# Designing a minibinder for an SbsA Ig-like domain

A phenylalanine sits on an exposed strand of our target, an SbsA Ig-like domain-containing protein from *Spirosoma telluris*. A 66-residue minibinder lays its own strand alongside and brings a helix over that aromatic ring.

The target sequence: MIGMAPFENGAQSVSTSTSVVTLRFSQKMDTRYYSFGKGPLGIESMARVKRLLGFSEDAKSFSFELEVKPNQRCQLMIGSSFRNENGDRLKPYLIDFKTID

The starting binder: GEELEEEIKYLGFDGTDDEEEAEEYVRQMVRDMYADDPDVVSVKVTPIKDPDGYPLYELRIIRRKQ

Backbone model:
């Protein structure tokens, strides 16, 4: 359904030099839609999206640049306004990780 | 002389029922995401109705043609 790189969701030792995240979808997506949001820890823990790198040519992956703070729990909701070409909504996916110095 | 193109994208924001918070964050994200894109002339953010009730914003992006 959805996967991510370069780190595993829930990782406890993500380097602050890691700034680009790639989402992988099992189906071809409607490239007109993106969605982000805050997680249950609130806006203070929400990772900041600095830059969109966009959908891959086959529309099965989406990349963006994050700004992360060191030694902190970070969250970013990947929201339900994402959808495939048929209009089927993405089930919300919470990115949740912790950075190191 | 400059030729321009219009691009329409849709950006959602999940995790809040507060429309002011969602709009504020979306406008900040748009500023961040397009600030360093040399081809983008302007981005207009317009709240629109999502059939399922989520906060959704139409981004009208004006770009320079290559």

The structures are computed, and every outcome comes from comparing predicted interfaces, with nothing measured. Each candidate faces the baseline, the best design so far. Target residues, such as that phenylalanine, target Phe36, are always marked as the target's; all others are the binder's.

## Lys9→Thr/Tyr10→Leu/Leu11→Tyr

On the pairing strand, Lys9 hydrogen-bonds to the backbone of target Thr31, Tyr10 rests on target Arg32 and Tyr33, and Leu11 on target Tyr34. Does the binder do better with this trio?

No, predicted binding is worse. Leu10 keeps the old contacts and Tyr11 adds target Phe36 and Leu52, but Thr9 loses target Thr31 and Arg32, perhaps for lack of reach.

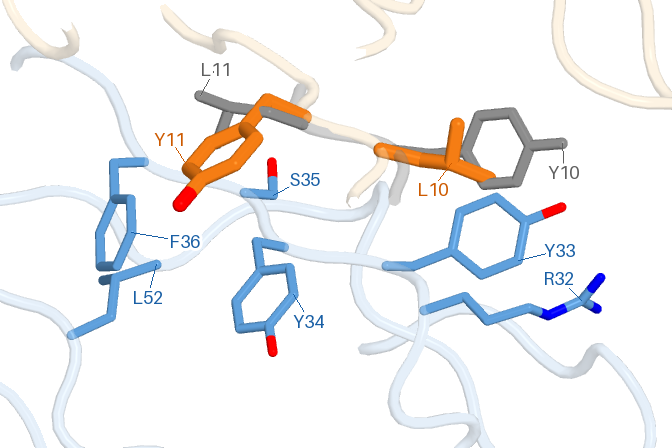
Tyr10→Leu/Leu11→Tyr by target Arg32, Tyr33 and Tyr34, with old side chains gray, new ones orange and target residues blue. These views use one predicted model apiece and draw its polar contacts as dashes; only those that persist from model to model count as bonds in the text.

## Ile8→Val/Phe13→Leu/Met29→Phe

Ile8 grazes target Arg32, Phe13 lies on target Gly37 and Met46, and the helix's Met29 meets target Phe36. Which direction does binding move?

Downward, in the prediction. Phe29 adds target Leu52 and Val8 changes little, but Leu13 loses the ring's packing. Glycine leaves backbone exposed, which a flat ring may cover better.

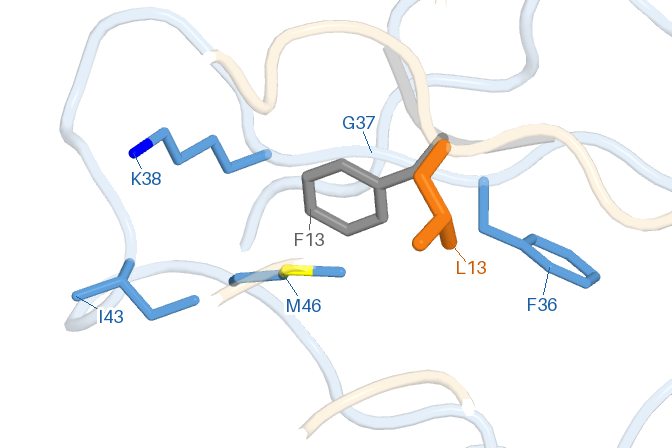
Phe13→Leu near target Phe36, Gly37 and Met46.

## Leu11→Glu/Phe13→Glu

Leu11 covers target Tyr34, and Phe13 target Gly37 and Met46. True or false: two glutamates would outperform the baseline.

False, they are predicted to do far worse. Glu11 hydrogen-bonds to target Tyr34, but Glu13 makes only glancing contact, and neighboring Asp14 loses its backbone pairing. Charges probably fit poorly on this largely nonpolar surface.

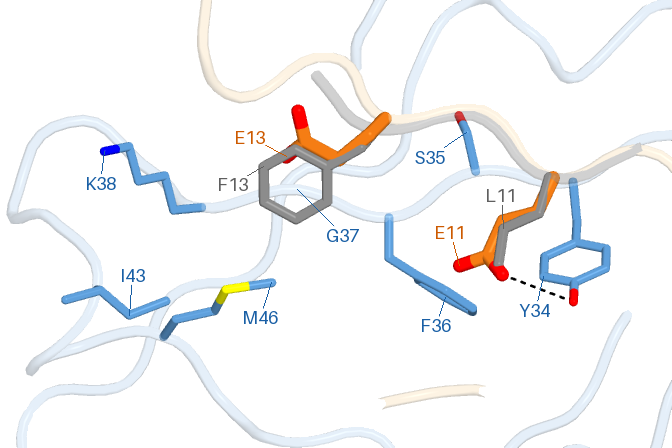
Leu11→Glu/Phe13→Glu beside target Tyr34, Gly37 and Met46.

## Tyr10→Thr/Phe13→Asp/Leu59→Val

Tyr10 lies against target Arg32 and Tyr33, Phe13 against target Gly37 and Met46, and third-strand Leu59 skims target Tyr34. Is this a gain-of-affinity combination?

No, computed affinity falls. Thr10 keeps its backbone bonds but stops packing on target Arg32, Asp13 hardly engages, and Val59 loses contact. The smaller side chains likely cover too little.

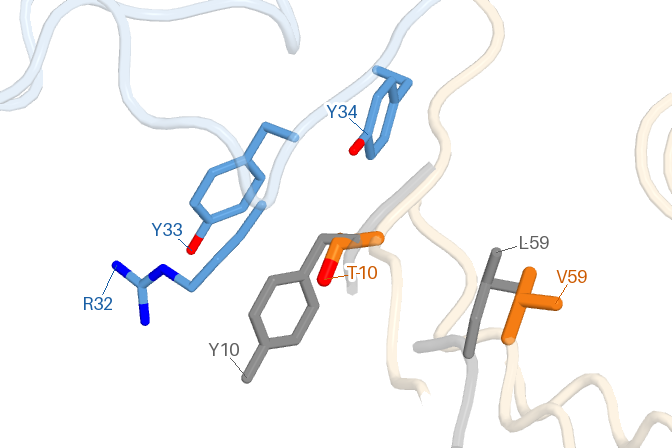
Tyr10→Thr/Leu59→Val with target Arg32, Tyr33 and Tyr34.

## Phe13→Tyr/Glu21→Trp

Phe13 spans target Gly37 and Met46, while the helix's Glu21 forms a salt bridge with target Lys38. Could this pair boost binding?

No, it is expected to reduce it. Tyr13 keeps target Gly37 but loses target Met46, and Trp21 trades the salt bridge for packing on target Ile43. Either loss could be responsible.

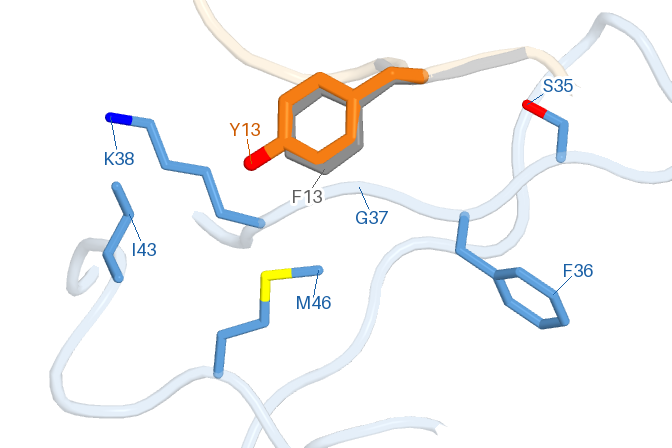
Phe13→Tyr near target Gly37, Ile43 and Met46.

## Tyr10→Arg/Leu11→Arg

Tyr10 and Leu11 together contact target Arg32, Tyr33 and Tyr34. Would two arginines be worth keeping?

Not especially; modelled binding barely changes. Arg10 hydrogen-bonds to target Tyr33 but sits near the like charge of target Arg32, while Arg11 packs on target Tyr34 and Phe36. Arginine's long stem may stand in for hydrophobic packing.

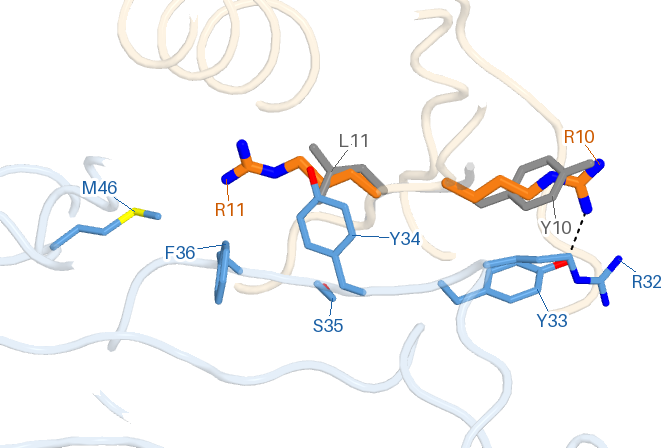
Tyr10→Arg/Leu11→Arg along target Arg32, Tyr33, Tyr34 and Phe36.

## Lys9→Arg/Tyr10→Arg/Phe13→Leu

Lys9 reaches target Thr31, Arg32 and Tyr34, Tyr10 target Arg32 and Tyr33, and Phe13 target Gly37 and Met46. Does this candidate bind better?

No, far worse by prediction. Arg9 retains only target Tyr34, Arg10 again approaches a like charge, and Leu13 sheds the ring's packing. Since Arg10 also appears in a tie, suspicion leans toward positions 9 and 13.

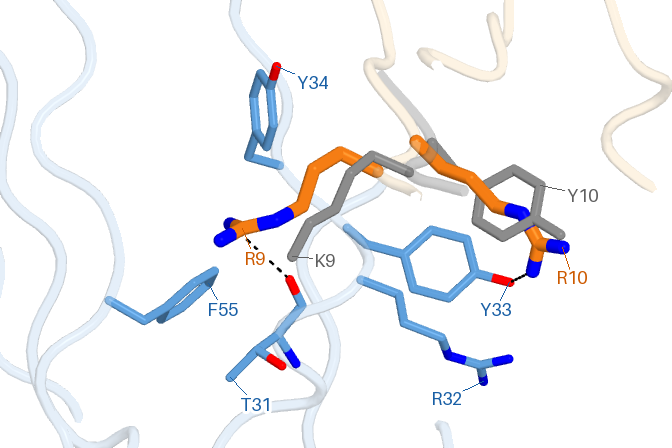
Lys9→Arg/Tyr10→Arg by target Thr31, Arg32, Tyr33 and Tyr34.

## Phe13→Ile/Glu21→Val/Tyr25→Met

Phe13 and the helix's Tyr25 share target Met46, and Glu21 pairs with target Lys38. Which way does binding go?

Nowhere; the prediction stays flat. Ile13 makes little contact and Val21 loses the salt bridge, but Met25 settles on target Gly37 and Met46. It may be covering the patch that Phe13 vacates.

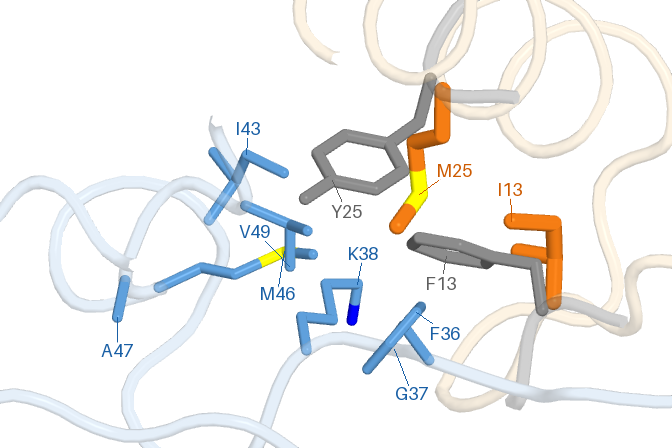
Phe13→Ile/Tyr25→Met around target Gly37, Ile43 and Met46.

## Lys9→Trp/Gly12→Tyr

Lys9 bonds to the backbone of target Thr31, and Gly12 pairs with target Tyr34 and Phe36. True or false: these aromatics would beat the baseline.

False, the candidate is predicted to underperform. Trp9 finds target Phe55 and Phe62, and Tyr12 packs on target Ser35. However, hydrogen bonds to target Thr31 and Ser80 vanish, along with Glu21's salt bridge, possibly outweighing the new packing.

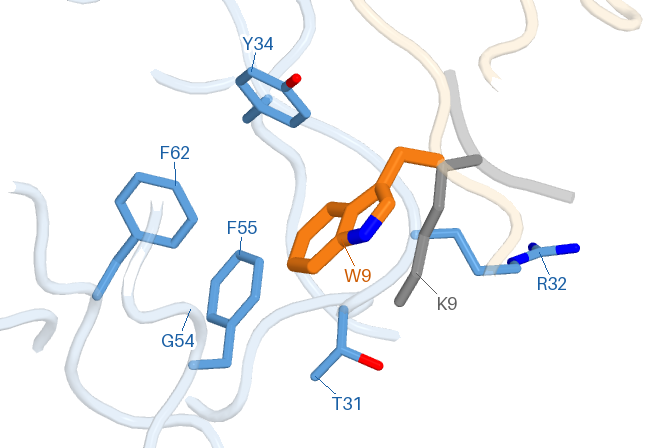
Lys9→Trp among target Thr31, Tyr34, Phe55 and Phe62.

## Gly12→Gln/Tyr25→Trp

Gly12 contributes only backbone pairing, and Tyr25 leans on target Met46. Do these substitutions raise affinity?

No, predicted affinity is about the same. Gln12 hydrogen-bonds to target Ser35 and Ser81, and Trp25 adds target Phe36. Lys9 meanwhile loses target Thr31 and Arg32, which may offset those gains.

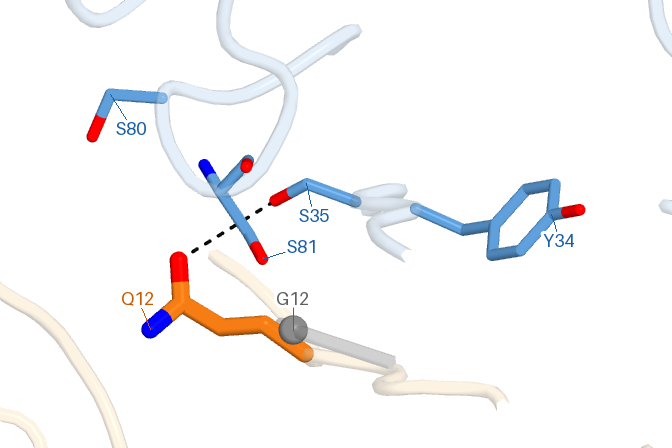
Gly12→Gln near target Ser35 and Ser81.

## Asp14→Gly/Pro51→Glu

On the pairing strand, Asp14 hydrogen-bonds to target Ser35 and Ser80; in a loop, Pro51 brushes target Arg89. Could the pair strengthen binding?

No, it is expected to stay level. Gly14 keeps only the backbone pairing, while Glu51 forms salt bridges with target Arg83 and Arg89. A loss and a gain plausibly cancel.

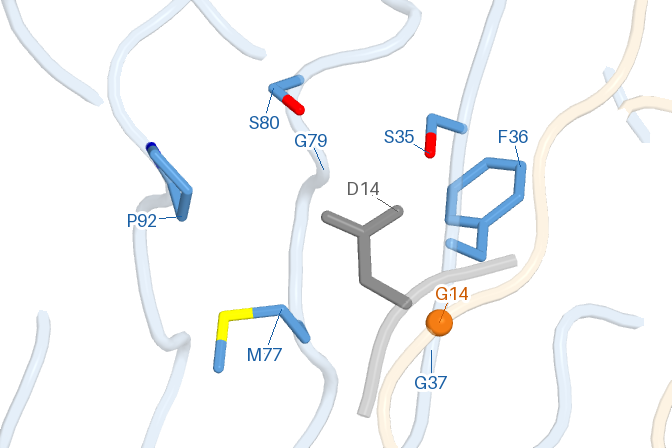
Asp14→Gly beside target Ser35, Gly79 and Ser80.

## Asp14→Ile/Met29→Val/Leu59→Asp

Asp14 bonds to target Ser35 and Ser80, Met29 rests on target Phe36, and Leu59 grazes target Tyr34. Would this set be worth adopting?

No, computed binding declines. Ile14 packs on target Met77 and Gly79, and Asp59 hydrogen-bonds to target Tyr34. But the serine bonds are gone and Val29 falls short of target Phe36, both possible costs.

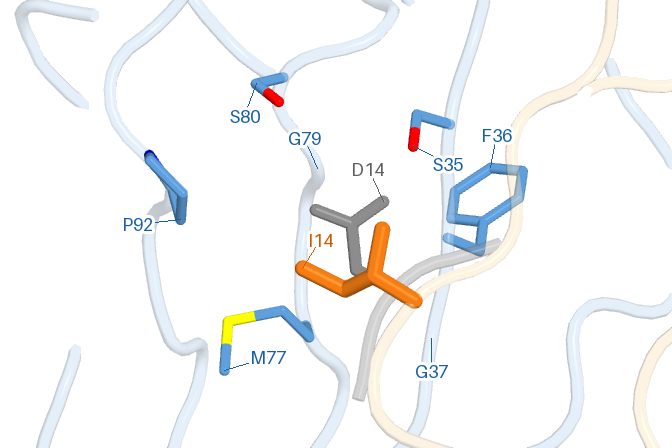
Asp14→Ile by target Met77, Gly79 and Ser80.

## Leu11→Met/Phe13→Ile/Asp32→Gln

Leu11 meets target Tyr34, Phe13 covers target Gly37 and Met46, and the helix's Asp32 forms a salt bridge with target Arg48. Is binding better with these changes?

No, it is modelled as worse. Met11 preserves its contact, but Ile13 loses the packing and neutral Gln32 the salt bridge. This time there is no Met25 that might compensate.

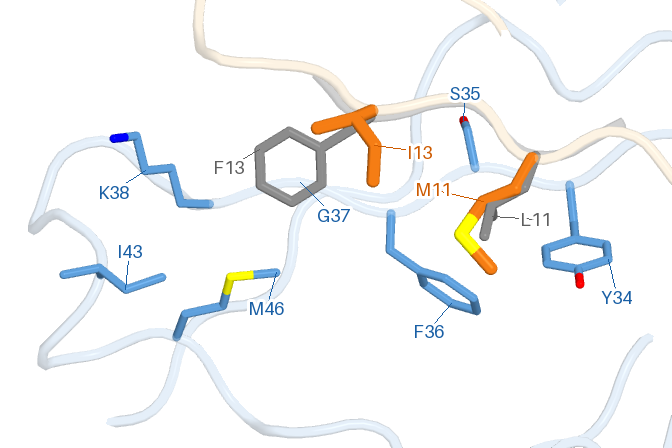
Leu11→Met/Phe13→Ile near target Tyr34, Gly37 and Met46.

## Asp32→Ser/Leu56→Met

Asp32 pairs with target Arg48, and third-strand Leu56 just reaches target Ser81. Where does binding move?

Down, according to the prediction. Ser32 hydrogen-bonds to the backbone of target Val49, and Met56 packs on target Tyr33. Both candidates that neutralize position 32 fall behind, suggesting its charge matters.

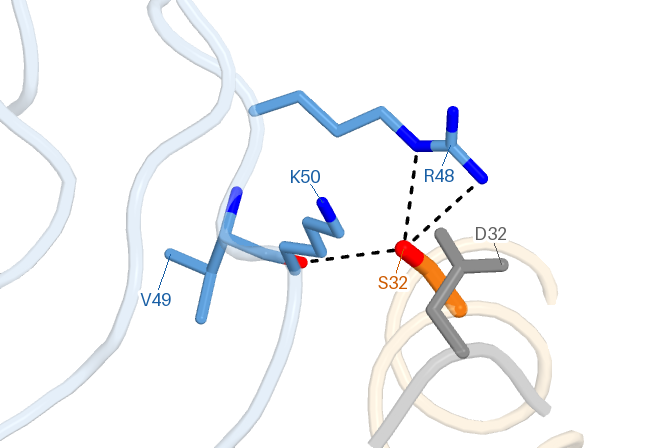
Asp32→Ser beside target Arg48 and Val49.

## Met33→Ile/Pro51→Glu

The helix's Met33 sits on target Val49 and Leu52, while Pro51 skims target Arg89. True or false: this candidate would outperform the baseline.

True, it is predicted to, and it becomes the new baseline. Ile33 keeps the same hydrophobic partners, and Glu51 again bridges to target Arg83 and Arg89. Those charge pairs are the likely benefit, now with Asp14 retained, though Ile33 may contribute.

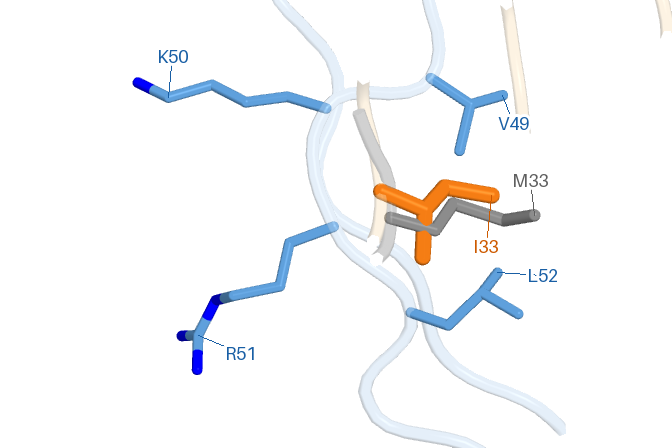
Met33→Ile against target Val49 and Leu52.

## Gly1→Asn/Asp14→Glu/Tyr25→Met

In the new baseline, Gly1 has no steady contact, Asp14 bonds to target Ser35 and the backbone of target Ser80, and Tyr25 rests on target Ile43. Is this a gain in affinity?

Yes, predicted affinity improves, and all three substitutions carry forward. Glu14 gives up target Ser35 but adds target Met77 and the side chain of target Ser80. Met25 touches target Ile43 and Met46, while Asn1 remains unengaged. Glutamate's reach and methionine's flexibility may both help.

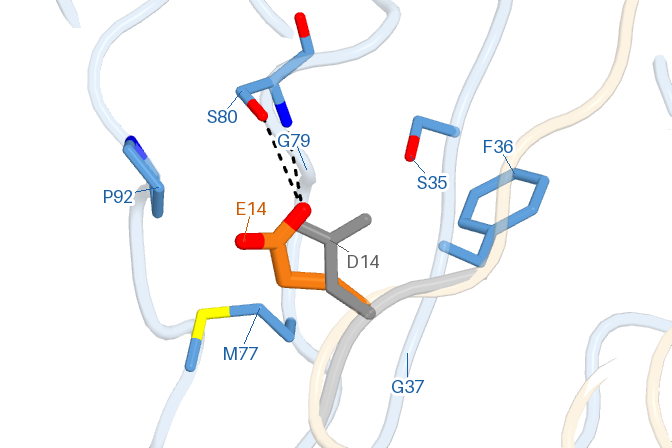
Asp14→Glu with target Ser35, Met77, Gly79 and Ser80.

## Tyr34→Phe/Lys44→Ile

The binder's Tyr34, on the helix, hydrogen-bonds to target Tyr34; second-strand Lys44 has no steady partner. Could these substitutions boost binding?

No, it is predicted to stay about level, so the baseline stands. Neither new side chain holds a target contact, suggesting the lost hydroxyl bond contributes little.

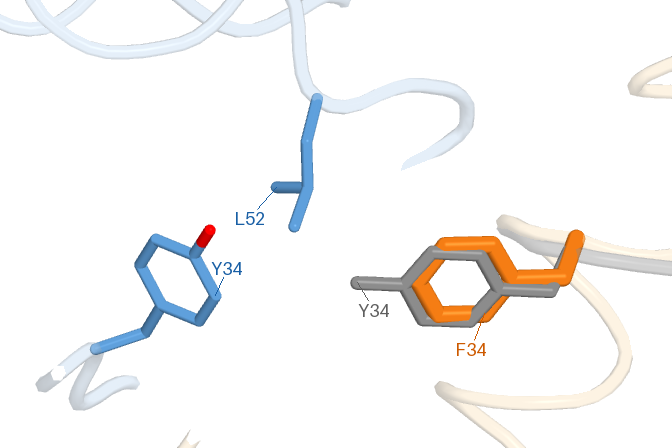
The binder's Tyr34→Phe near target Tyr34 and Leu52.

## What the target wants

The best design carries Gly1→Asn/Asp14→Glu/Tyr25→Met/Met33→Ile/Pro51→Glu. Its modelled interface is confident, and it is predicted to bind better than the start.

Its sequence: NEELEEEIKYLGFEGTDDEEEAEEMVRQMVRDIYADDPDVVSVKVTPIKDEDGYPLYELRIIRRKQ

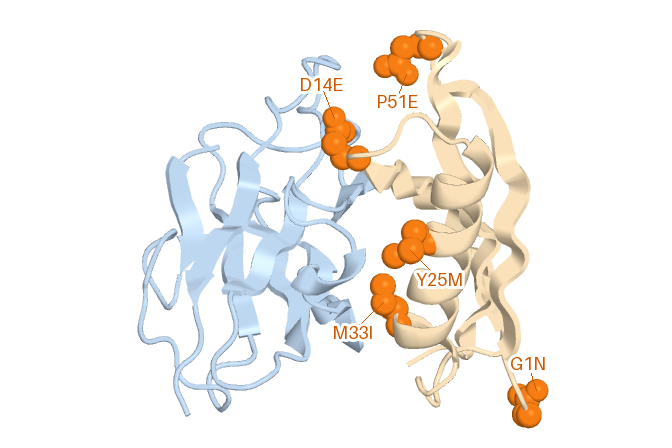
The final complex, with the target pale blue, the binder pale orange and side chains that differ from the start as orange spheres.

The predictions favor a strand whose positions 10, 12 and 14 pair with the backbone from target Arg32 to Lys38. Along it, they favor lysine at 9, phenylalanine at 13 over target Gly37 and Met46, and glutamate at 14 reaching target Ser80. From the helix, they favor hydrophobic side chains: Met25 on target Ile43 and Met46, Met29 on target Phe36, and Ile33 on target Val49 and Leu52.

Around that core, the favored residues are acidic: Asp32 for target Arg48, Glu21 for target Lys38, and Asp50, Glu51 and Asp52 for target Arg89, with Glu51 also reaching target Arg83.

The predictions argue against replacing Lys9 or Met29, neutralizing Asp32, putting a charge at 13, or shrinking that residue without covering its patch. Since the substitutions all come in groups, each preference remains an inference.